The target was a ribosome-associated protein from Actinomycetes, possibly a single domain of it.

Target sequence: MEVLDYEFHLFTEEGTKQDSVLYFAEPGEYRLAQVNPEHADELAPFELPVTISGQPAPTLSFEQAIERIELLGLPFLFFVDASRRRGSVLYHRYDGHYGVITPAY

Starting nanobody (VHH), numbered sequentially along the chain: QVQLQESGGGLVQAGGSLRLSCAASGSVSSRASMGWYRQAPGKQREFVAISLRLGTYYAGSVKGRFTISRDNAKNTVYLQMNSLEPEDTAVYYCNVQQGSGEYWGQGTQVTVSA

Predicted complex (target, then binder):
Amino acid sequence: MEVLDYEFHLFTEEGTKQDSVLYFAEPGEYRLAQVNPEHADELAPFELPVTISGQPAPTLSFEQAIERIELLGLPFLFFVDASRRRGSVLYHRYDGHYGVITPAY
Amino acid sequence: QVQLQESGGGLVQAGGSLRLSCAASGSVSSRASMGWYRQAPGKQREFVAISLRLGTYYAGSVKGRFTISRDNAKNTVYLQMNSLEPEDTAVYYCNVQQGSGEYWGQGTQVTVSA
Repeated sequence: MEVLDYEFHLFTEEGTKQDSVLYFAEPGEYRLAQVNPEHADELAPFELPVTISGQPAPTLSFEQAIERIELLGLPFLFFVDASRRRGSVLYHRYDGHYGVITPAY
Repeated sequence: QVQLQESGGGLVQAGGSLRLSCAASGSVSSRASMGWYRQAPGKQREFVAISLRLGTYYAGSVKGRFTISRDNAKNTVYLQMNSLEPEDTAVYYCNVQQGSGEYWGQGTQVTVSA
């Protein structure tokens, strides 16, 4: 099982100024998820094939994010961390625990 | 466990060029994102460029002037910075995000004088 080798990148998208994750969705295609995807026409241009998720990021605590990722069987989860109010990625650490990537700023 | 070491920063005059390197030690997946961020004094760290398996993505302020490239055999990502402006002055950080975690280097200072 290759659950730890997912292609994703958490960043603040320049055009919309939103916390976003760019991730591998299907062969030859990347998908962009944003906290609030209502302003896709304001996105900065991409130089790779990207589709835009229409689903807003849920606001969750760490414990709720774990519950959601397990319920949905996801390799990682993009969500708004309730304590920091920033878009974050919950992921599987190689030691078997969960970790969270959140903006360092 | 991944450790990142940036190099190539320095002082350069406006209009000049620099090439940053970030060597990764440890296991970096071919599917990992590798990229560059920067932080100017008193400002938030901001995205500059990322290299994904199938392409690249740049901040608008650097597009056309900066080029990210990746040498998977050397586990290294590069940032070629051309037509540098004083506004590019910052500490530049290498970043790797993969399923095992996020990793940052210590940063390399780039200073562009007028």

All structures and outcomes described here are a model's predictions and have not been verified by experiment.

## Variant 1: S33D

The first substitution, S33D in CDR1 of the binder, made predicted binding weaker than that of the starting design. The serine had rested against the target's strand residue H9, forming hydrogen bonds to it and to the backbone of neighbouring F8. Aspartate is larger and charged, and may have fitted poorly so close to the strand, although the variant could not be placed reliably enough to tell. The starting design remained the parent sequence.

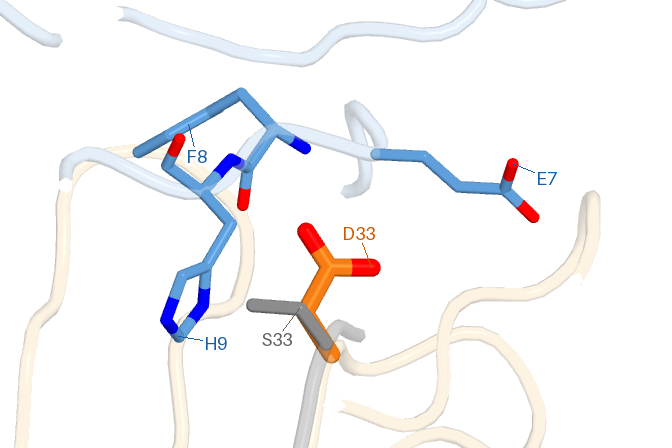
S33D laid onto the earlier design's pose, with the old side chain in gray, the new one in orange and target residues E7, F8 and H9 in blue. Throughout, dashed lines are the polar contacts of just the one model drawn; the text goes by what most predictions agree on, which may be fewer bonds.

## Variant 2: Q97M

In CDR3, Q97M was inferior to the parent sequence by the score. The glutamine had lain against target H9 and L10 and made a hydrogen bond to the L10 backbone. Methionine has a similar length but no amide, so losing that bond was a plausible cause. The modelled complex was too uncertain to confirm this.

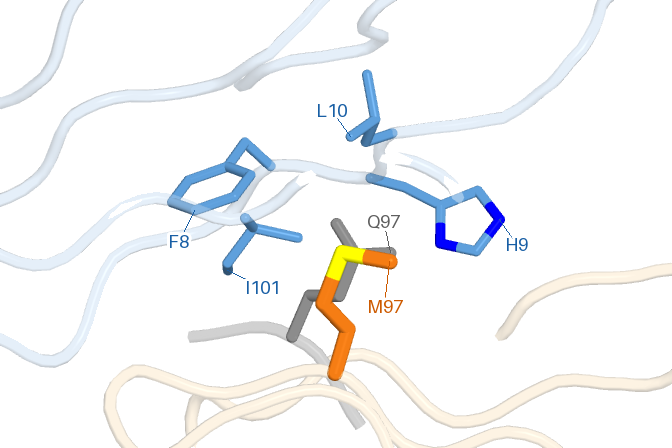
Q97M with target residues F8, H9, L10 and I101.

## Variant 3: S33Q

S33Q put a neutral amide at the CDR1 position tested earlier, and the variant was expected to be a weaker binder. No dependable structure showed what became of the serine's bonds to target F8 and H9. Since glutamine is uncharged, negative charge alone could not explain both results at this position.

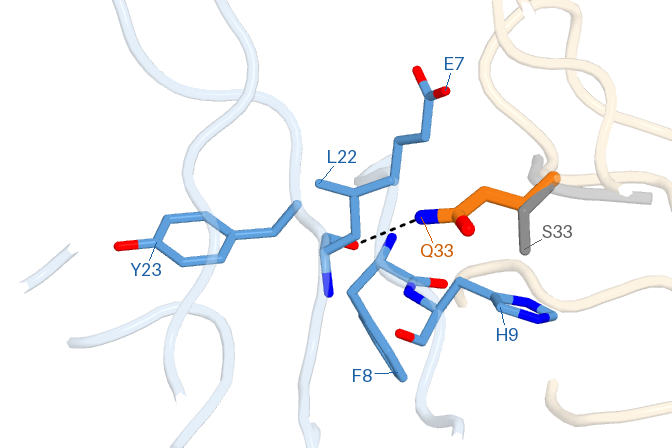
S33Q with target residues E7, F8, H9, L22 and Y23.

## Variant 4: S33N

With the shorter amide of S33N, predicted binding was again weaker, and the binder's placement was again uncertain. All three replacements could form hydrogen bonds, but all were larger than serine. This suggested that the site beside target F8 and H9 needed the short reach of a small hydroxyl side chain. The parent sequence kept S33.

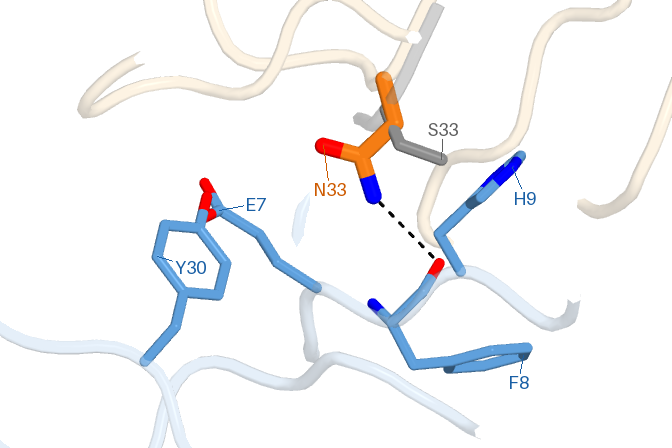
S33N with target residues E7, F8, H9 and Y30.

## Variant 5: G99L

G99L added a side chain in CDR3 and gave stronger predicted binding. The glycine had only grazed the target around L4 to Y6, Y91 and H92, whereas leucine settled against the rings of Y6 and F8. Covering these aromatic residues with a nonpolar group probably supplied the gain.

Other contacts shifted too. Binder R53 exchanged its salt bridge with target E7 for a backbone hydrogen bond, binder L52 traded target L22 for E7, and binder R31 replaced S29 against target D5. This variant became the parent sequence.

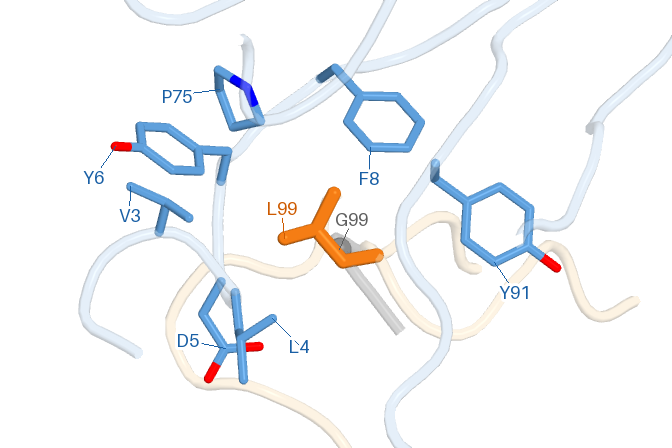
G99L with target residues including L4, D5, Y6, F8 and Y91.

## Variant 6: N95Y

By the score, the CDR3 substitution N95Y was far inferior to the new parent sequence. The asparagine had made only marginal contact with target H9, and the tyrosine variant yielded no trustworthy arrangement. A large ring may have crowded a histidine that several other binder residues already surrounded.

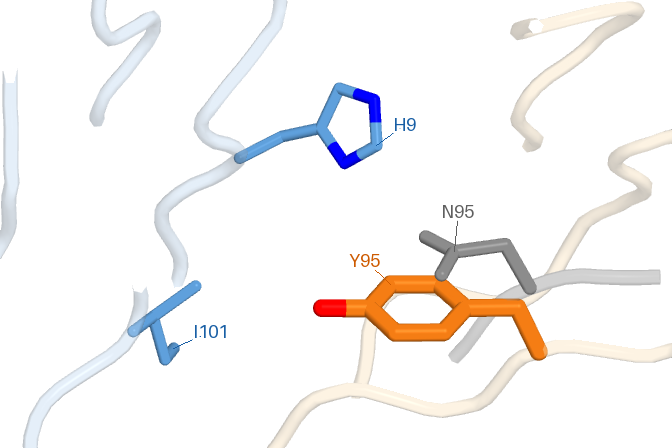
N95Y with target residues H9 and I101.

## Variant 7: Q97V

Predicted binding became much weaker with Q97V in CDR3. The model could not settle on a complex, so the explanation had to come from chemistry. Valine is short and branched and, like methionine, lacks the amide that had bonded to the backbone of target L10. Both results pointed to a need for a polar group with enough reach to meet the strand.

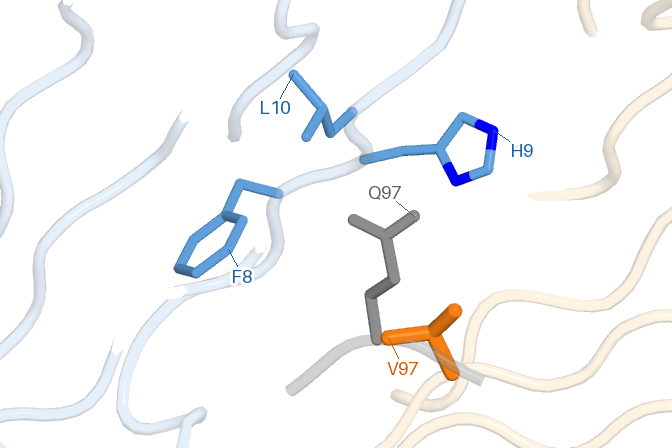
Q97V with target residues F8, H9 and L10.

## Variant 8: Y57L

The variant carrying Y57L in CDR2 was expected to be a stronger binder. The tyrosine had contacted a hydrophobic group of target residues, F11, L22, F46 and L48. Leucine kept only the two phenylalanines, while binder F47 gained a contact with target E14. A compact, wholly nonpolar side chain may have fitted this patch more comfortably despite touching less of it. Y57L joined G99L in the parent sequence.

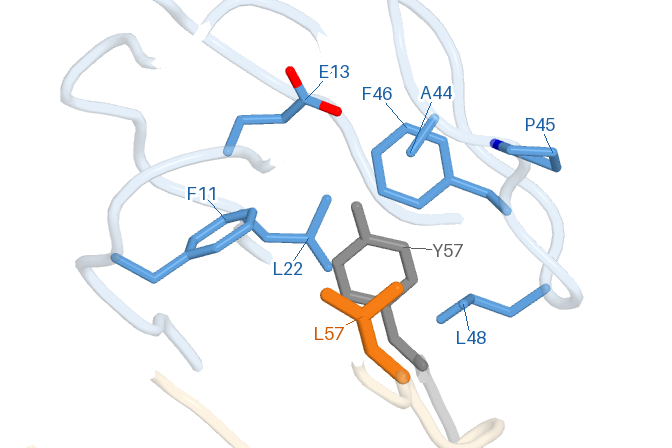
Y57L with target residues including F11, L22, F46 and L48.

## Variant 9: A59L

A59L, two positions further along CDR2, was superior by the score. Alanine had scarcely reached E14 in a target loop, and the longer leucine lay against it. Although glutamate ends in a charge, its methylene groups offer a surface for nonpolar packing, which may explain the benefit. The substitution was carried forward.

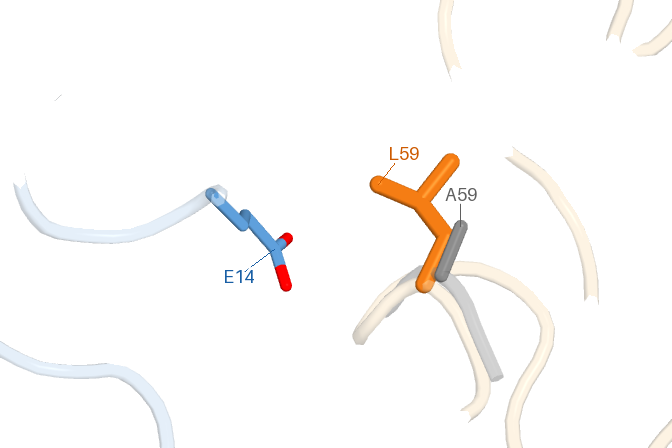
A59L with target residue E14.

## Variant 10: G101D

Introducing G101D into CDR3 left predicted binding far weaker. Glycine and aspartate both only brushed target Y91 and I101, so the contacts did not explain the loss. The loop may have needed glycine's backbone freedom, or it may have tolerated an extra negative charge poorly.

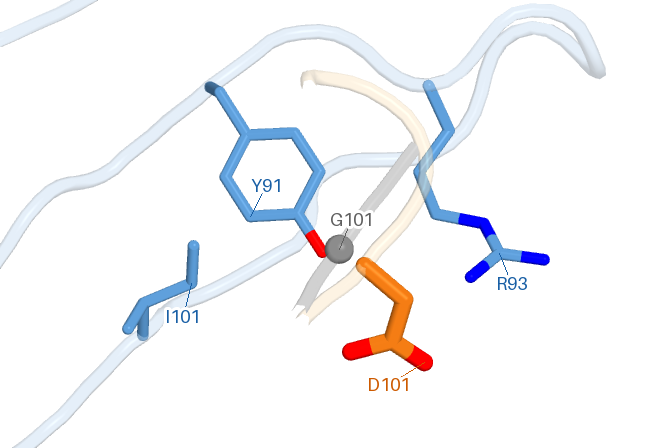
G101D with target residues Y91, R93 and I101.

## Variant 11: L54V

L54V in CDR2 produced what was expected to be a much weaker binder. The leucine had spread across target F24, G28 and Y30, with a backbone hydrogen bond to Y30. Valine preserved only the interactions with Y30, and binder L99 also lost a contact with target F76. The smaller footprint was not necessarily the cause, because valine also branches next to the backbone, which can strain a tight loop.

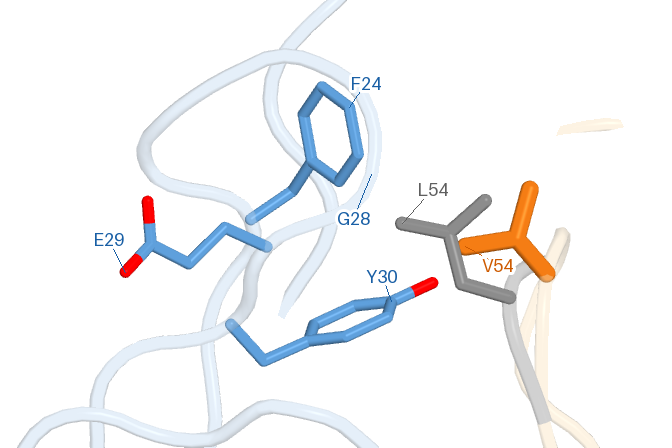
L54V with target residues F24, G28, E29 and Y30.

## Variant 12: R31W

The CDR1 substitution R31W left predicted binding essentially unchanged. Arginine had formed a salt bridge with target D5. Tryptophan gave up that charge pair but touched target D5, E7 and F24, while binder L54 and Q97 picked up target E29 and F8, respectively. The added packing may simply have offset the lost salt bridge, and the parent sequence retained R31.

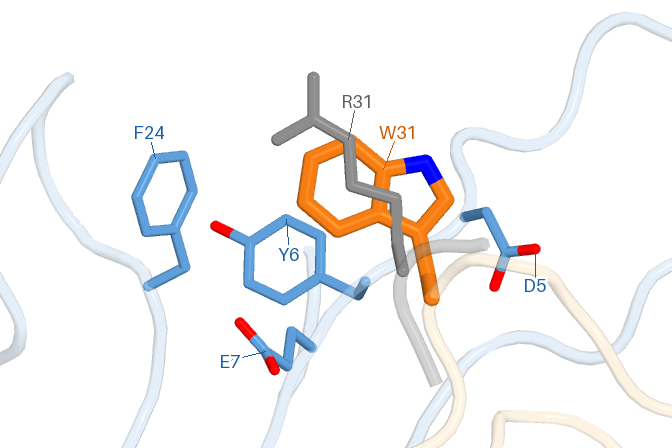
R31W with target residues D5, Y6, E7 and F24.

## Variant 13: L99K

L99K replaced the leucine introduced into CDR3 and was inferior by the score. In the parent sequence, that leucine had nestled among target Y6, F8 and F76. Lysine left all three for target Y94, and a new backbone hydrogen bond from binder G101 to target Y91 did not make up the difference. Leucine had now outranked both glycine and lysine, consistent with an aromatic patch that preferred nonpolar bulk.

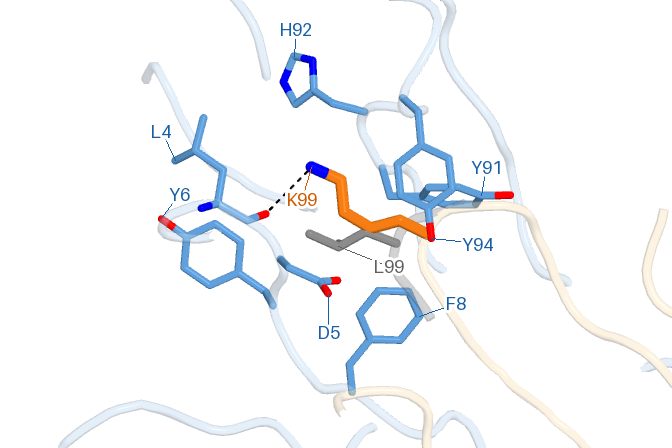
L99K with target residues including Y6, F8, Y91 and Y94.

## Variant 14: Y58R

By the score, Y58R in CDR2 was on a par with the parent sequence. The tyrosine had hardly touched target E14, whereas arginine engaged target E47 through packing, a backbone hydrogen bond and a salt bridge. However, binder K63 lost its own salt bridge to that glutamate and bonded to the backbone of target P45.

Binder L99 gained a contact with target V3, but binder I50 lost target F11 and binder Q97 lost its hydrogen bond to target H9. The new interactions seemed mostly to displace existing ones, and Y58R was not kept.

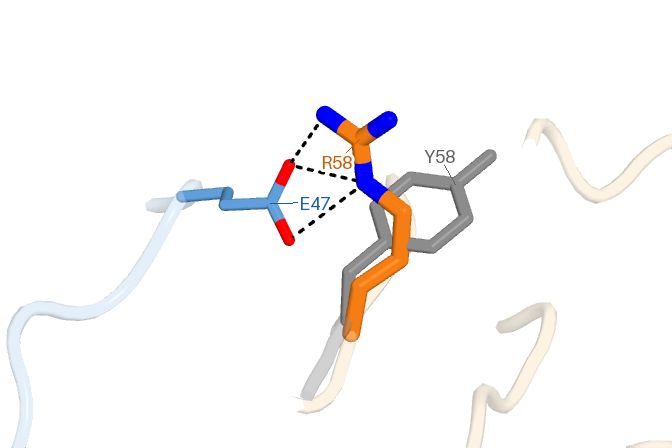
Y58R with target residue E47.

## Variant 15: E102S

Predicted binding was stronger after the CDR3 substitution E102S. Serine leaned on target I101 just as glutamate had, and the differences appeared elsewhere. Binder S100 formed a backbone hydrogen bond to target Y91, and binder Q97 and L54 added packing against target F8 and E29, respectively. A smaller residue may have let CDR3 settle closer, and removing a negative charge may have eased repulsion from this acidic target. E102S entered the parent sequence.

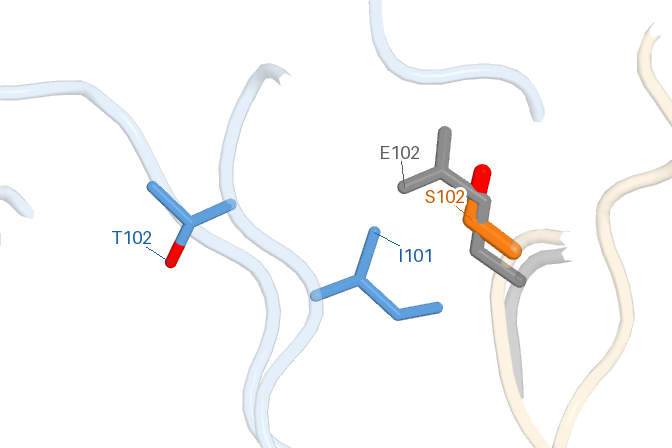
E102S with target residues I101 and T102.

## Variant 16: I50T

With I50T in CDR2, the design was expected to be a far weaker binder. Isoleucine had spanned target H9 and F11, but threonine reached only H9, and binder F47 also lost its hold on target F11. The shorter, more polar side chain probably left that ring poorly covered, undoing a hydrophobic cluster shared by several binder residues.

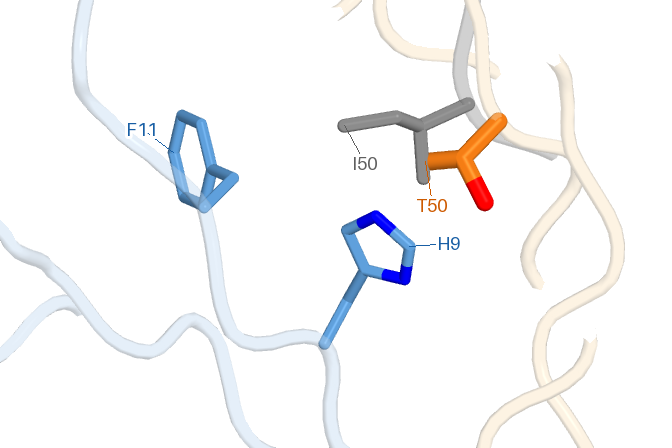
I50T with target residues H9 and F11.

## Variant 17: N95L

N95L in CDR3 proved inferior by the score. Leucine pressed against target H9, which asparagine had only skimmed, but binder Q97 lost its hydrogen bond to the same histidine. Together with the tyrosine result, this suggested that a bulkier, less polar residue here disturbed the bonding around target H9. The asparagine stayed.

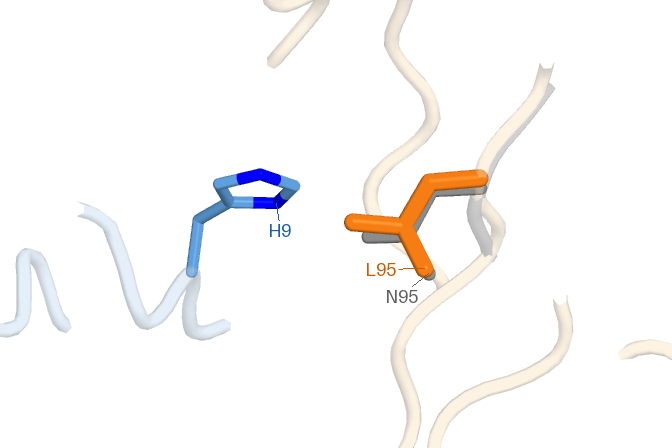
N95L with target residue H9.

## Variant 18: L54A

Trimming a CDR2 side chain with L54A made little difference to predicted binding. Alanine kept the packing and backbone hydrogen bond with target Y30 but gave up F24, G28 and E29. Meanwhile, binder Y37 and L52 gained packing against target H9 and L22, respectively, which may have compensated.

Because alanine is smaller than valine, lost bulk alone could not account for the large penalty of L54V. Valine's branching was the likelier problem, although the two variants came from slightly different parent sequences. L54 was retained.

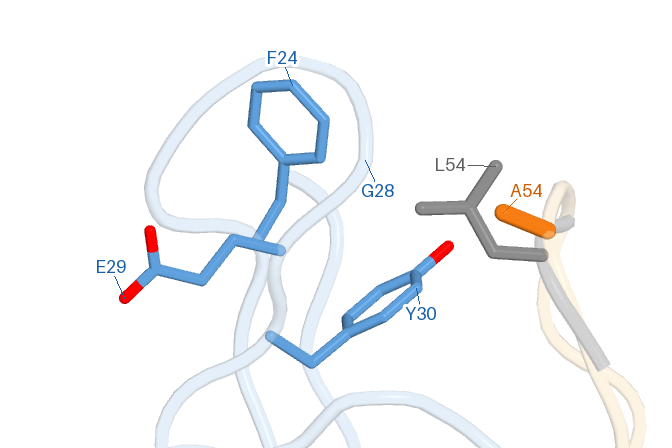
L54A with target residues F24, G28, E29 and Y30.

## Variant 19: L52Y

The CDR2 substitution L52Y was far inferior by the score. Leucine had touched target E7 and Y30. Tyrosine kept both, reached target L22 and L48, and formed a hydrogen bond to the L22 backbone, while binder N95 gained one to target H9. Against this, binder L54 and Q97 lost their packing with target E29 and F8, respectively. These changes did not readily explain so large a drop, though the bulky ring may have shifted the binder's seating. L52Y was discarded.

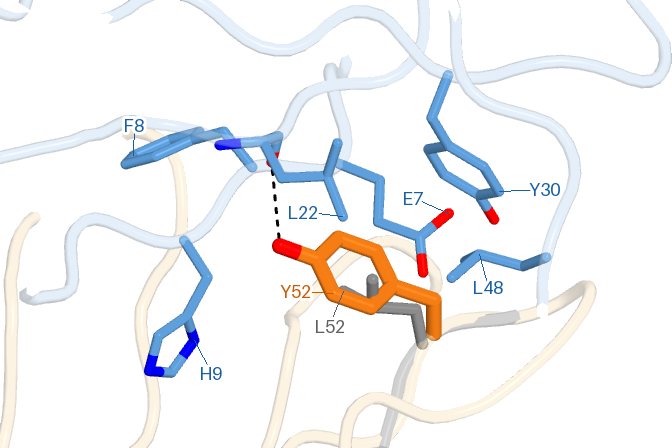
L52Y with target residues including E7, L22, Y30 and L48.

## The final design and the target's preferences

The best design overall was variant 15, which combined Y57L, A59L, G99L and E102S. Its predicted binding was far stronger than that of the starting nanobody, and its interface was modelled with confidence.

Final sequence: QVQLQESGGGLVQAGGSLRLSCAASGSVSSRASMGWYRQAPGKQREFVAISLRLGTLYLGSVKGRFTISRDNAKNTVYLQMNSLEPEDTAVYYCNVQQLSGSYWGQGTQVTVSA

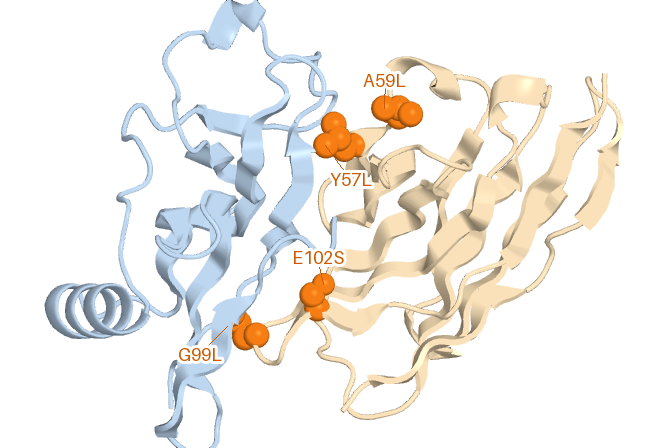
The whole final complex, with the target in pale blue, the binder in pale orange and the side chains that differ from the start as orange spheres.

The predictions favored a closely fitted polar centre along the target strand from F8 to L10. Binder S33, Q97 and the framework residue Y37 each formed hydrogen bonds to target H9 and to the strand's backbone. Position 33 did best with a small hydroxyl side chain, position 97 with a long amide, and position 95 with a modest polar residue.

Around that centre, they favored aliphatic side chains on the target's aromatic rings: binder I50 on target F11, binder L57 on target F11 and F46, binder L99 on target F8 and F76, and binder L52 on target Y30. Position 54 accepted leucine or alanine while its backbone bonded to target Y30. Leucine was preferred at 59, against target E14, as were small, uncharged residues at binder positions 101 and 102. Framework K63 supplied a salt bridge to target E47.

The changes to avoid, according to the model, were larger side chains at binder positions 33, 52 and 95, nonpolar replacements at 97, threonine at 50, valine at 54, lysine at 99 and acidic residues at 101 or 102. Extra contacts from positions 31 and 58 came at the expense of existing ones and brought no predicted advantage.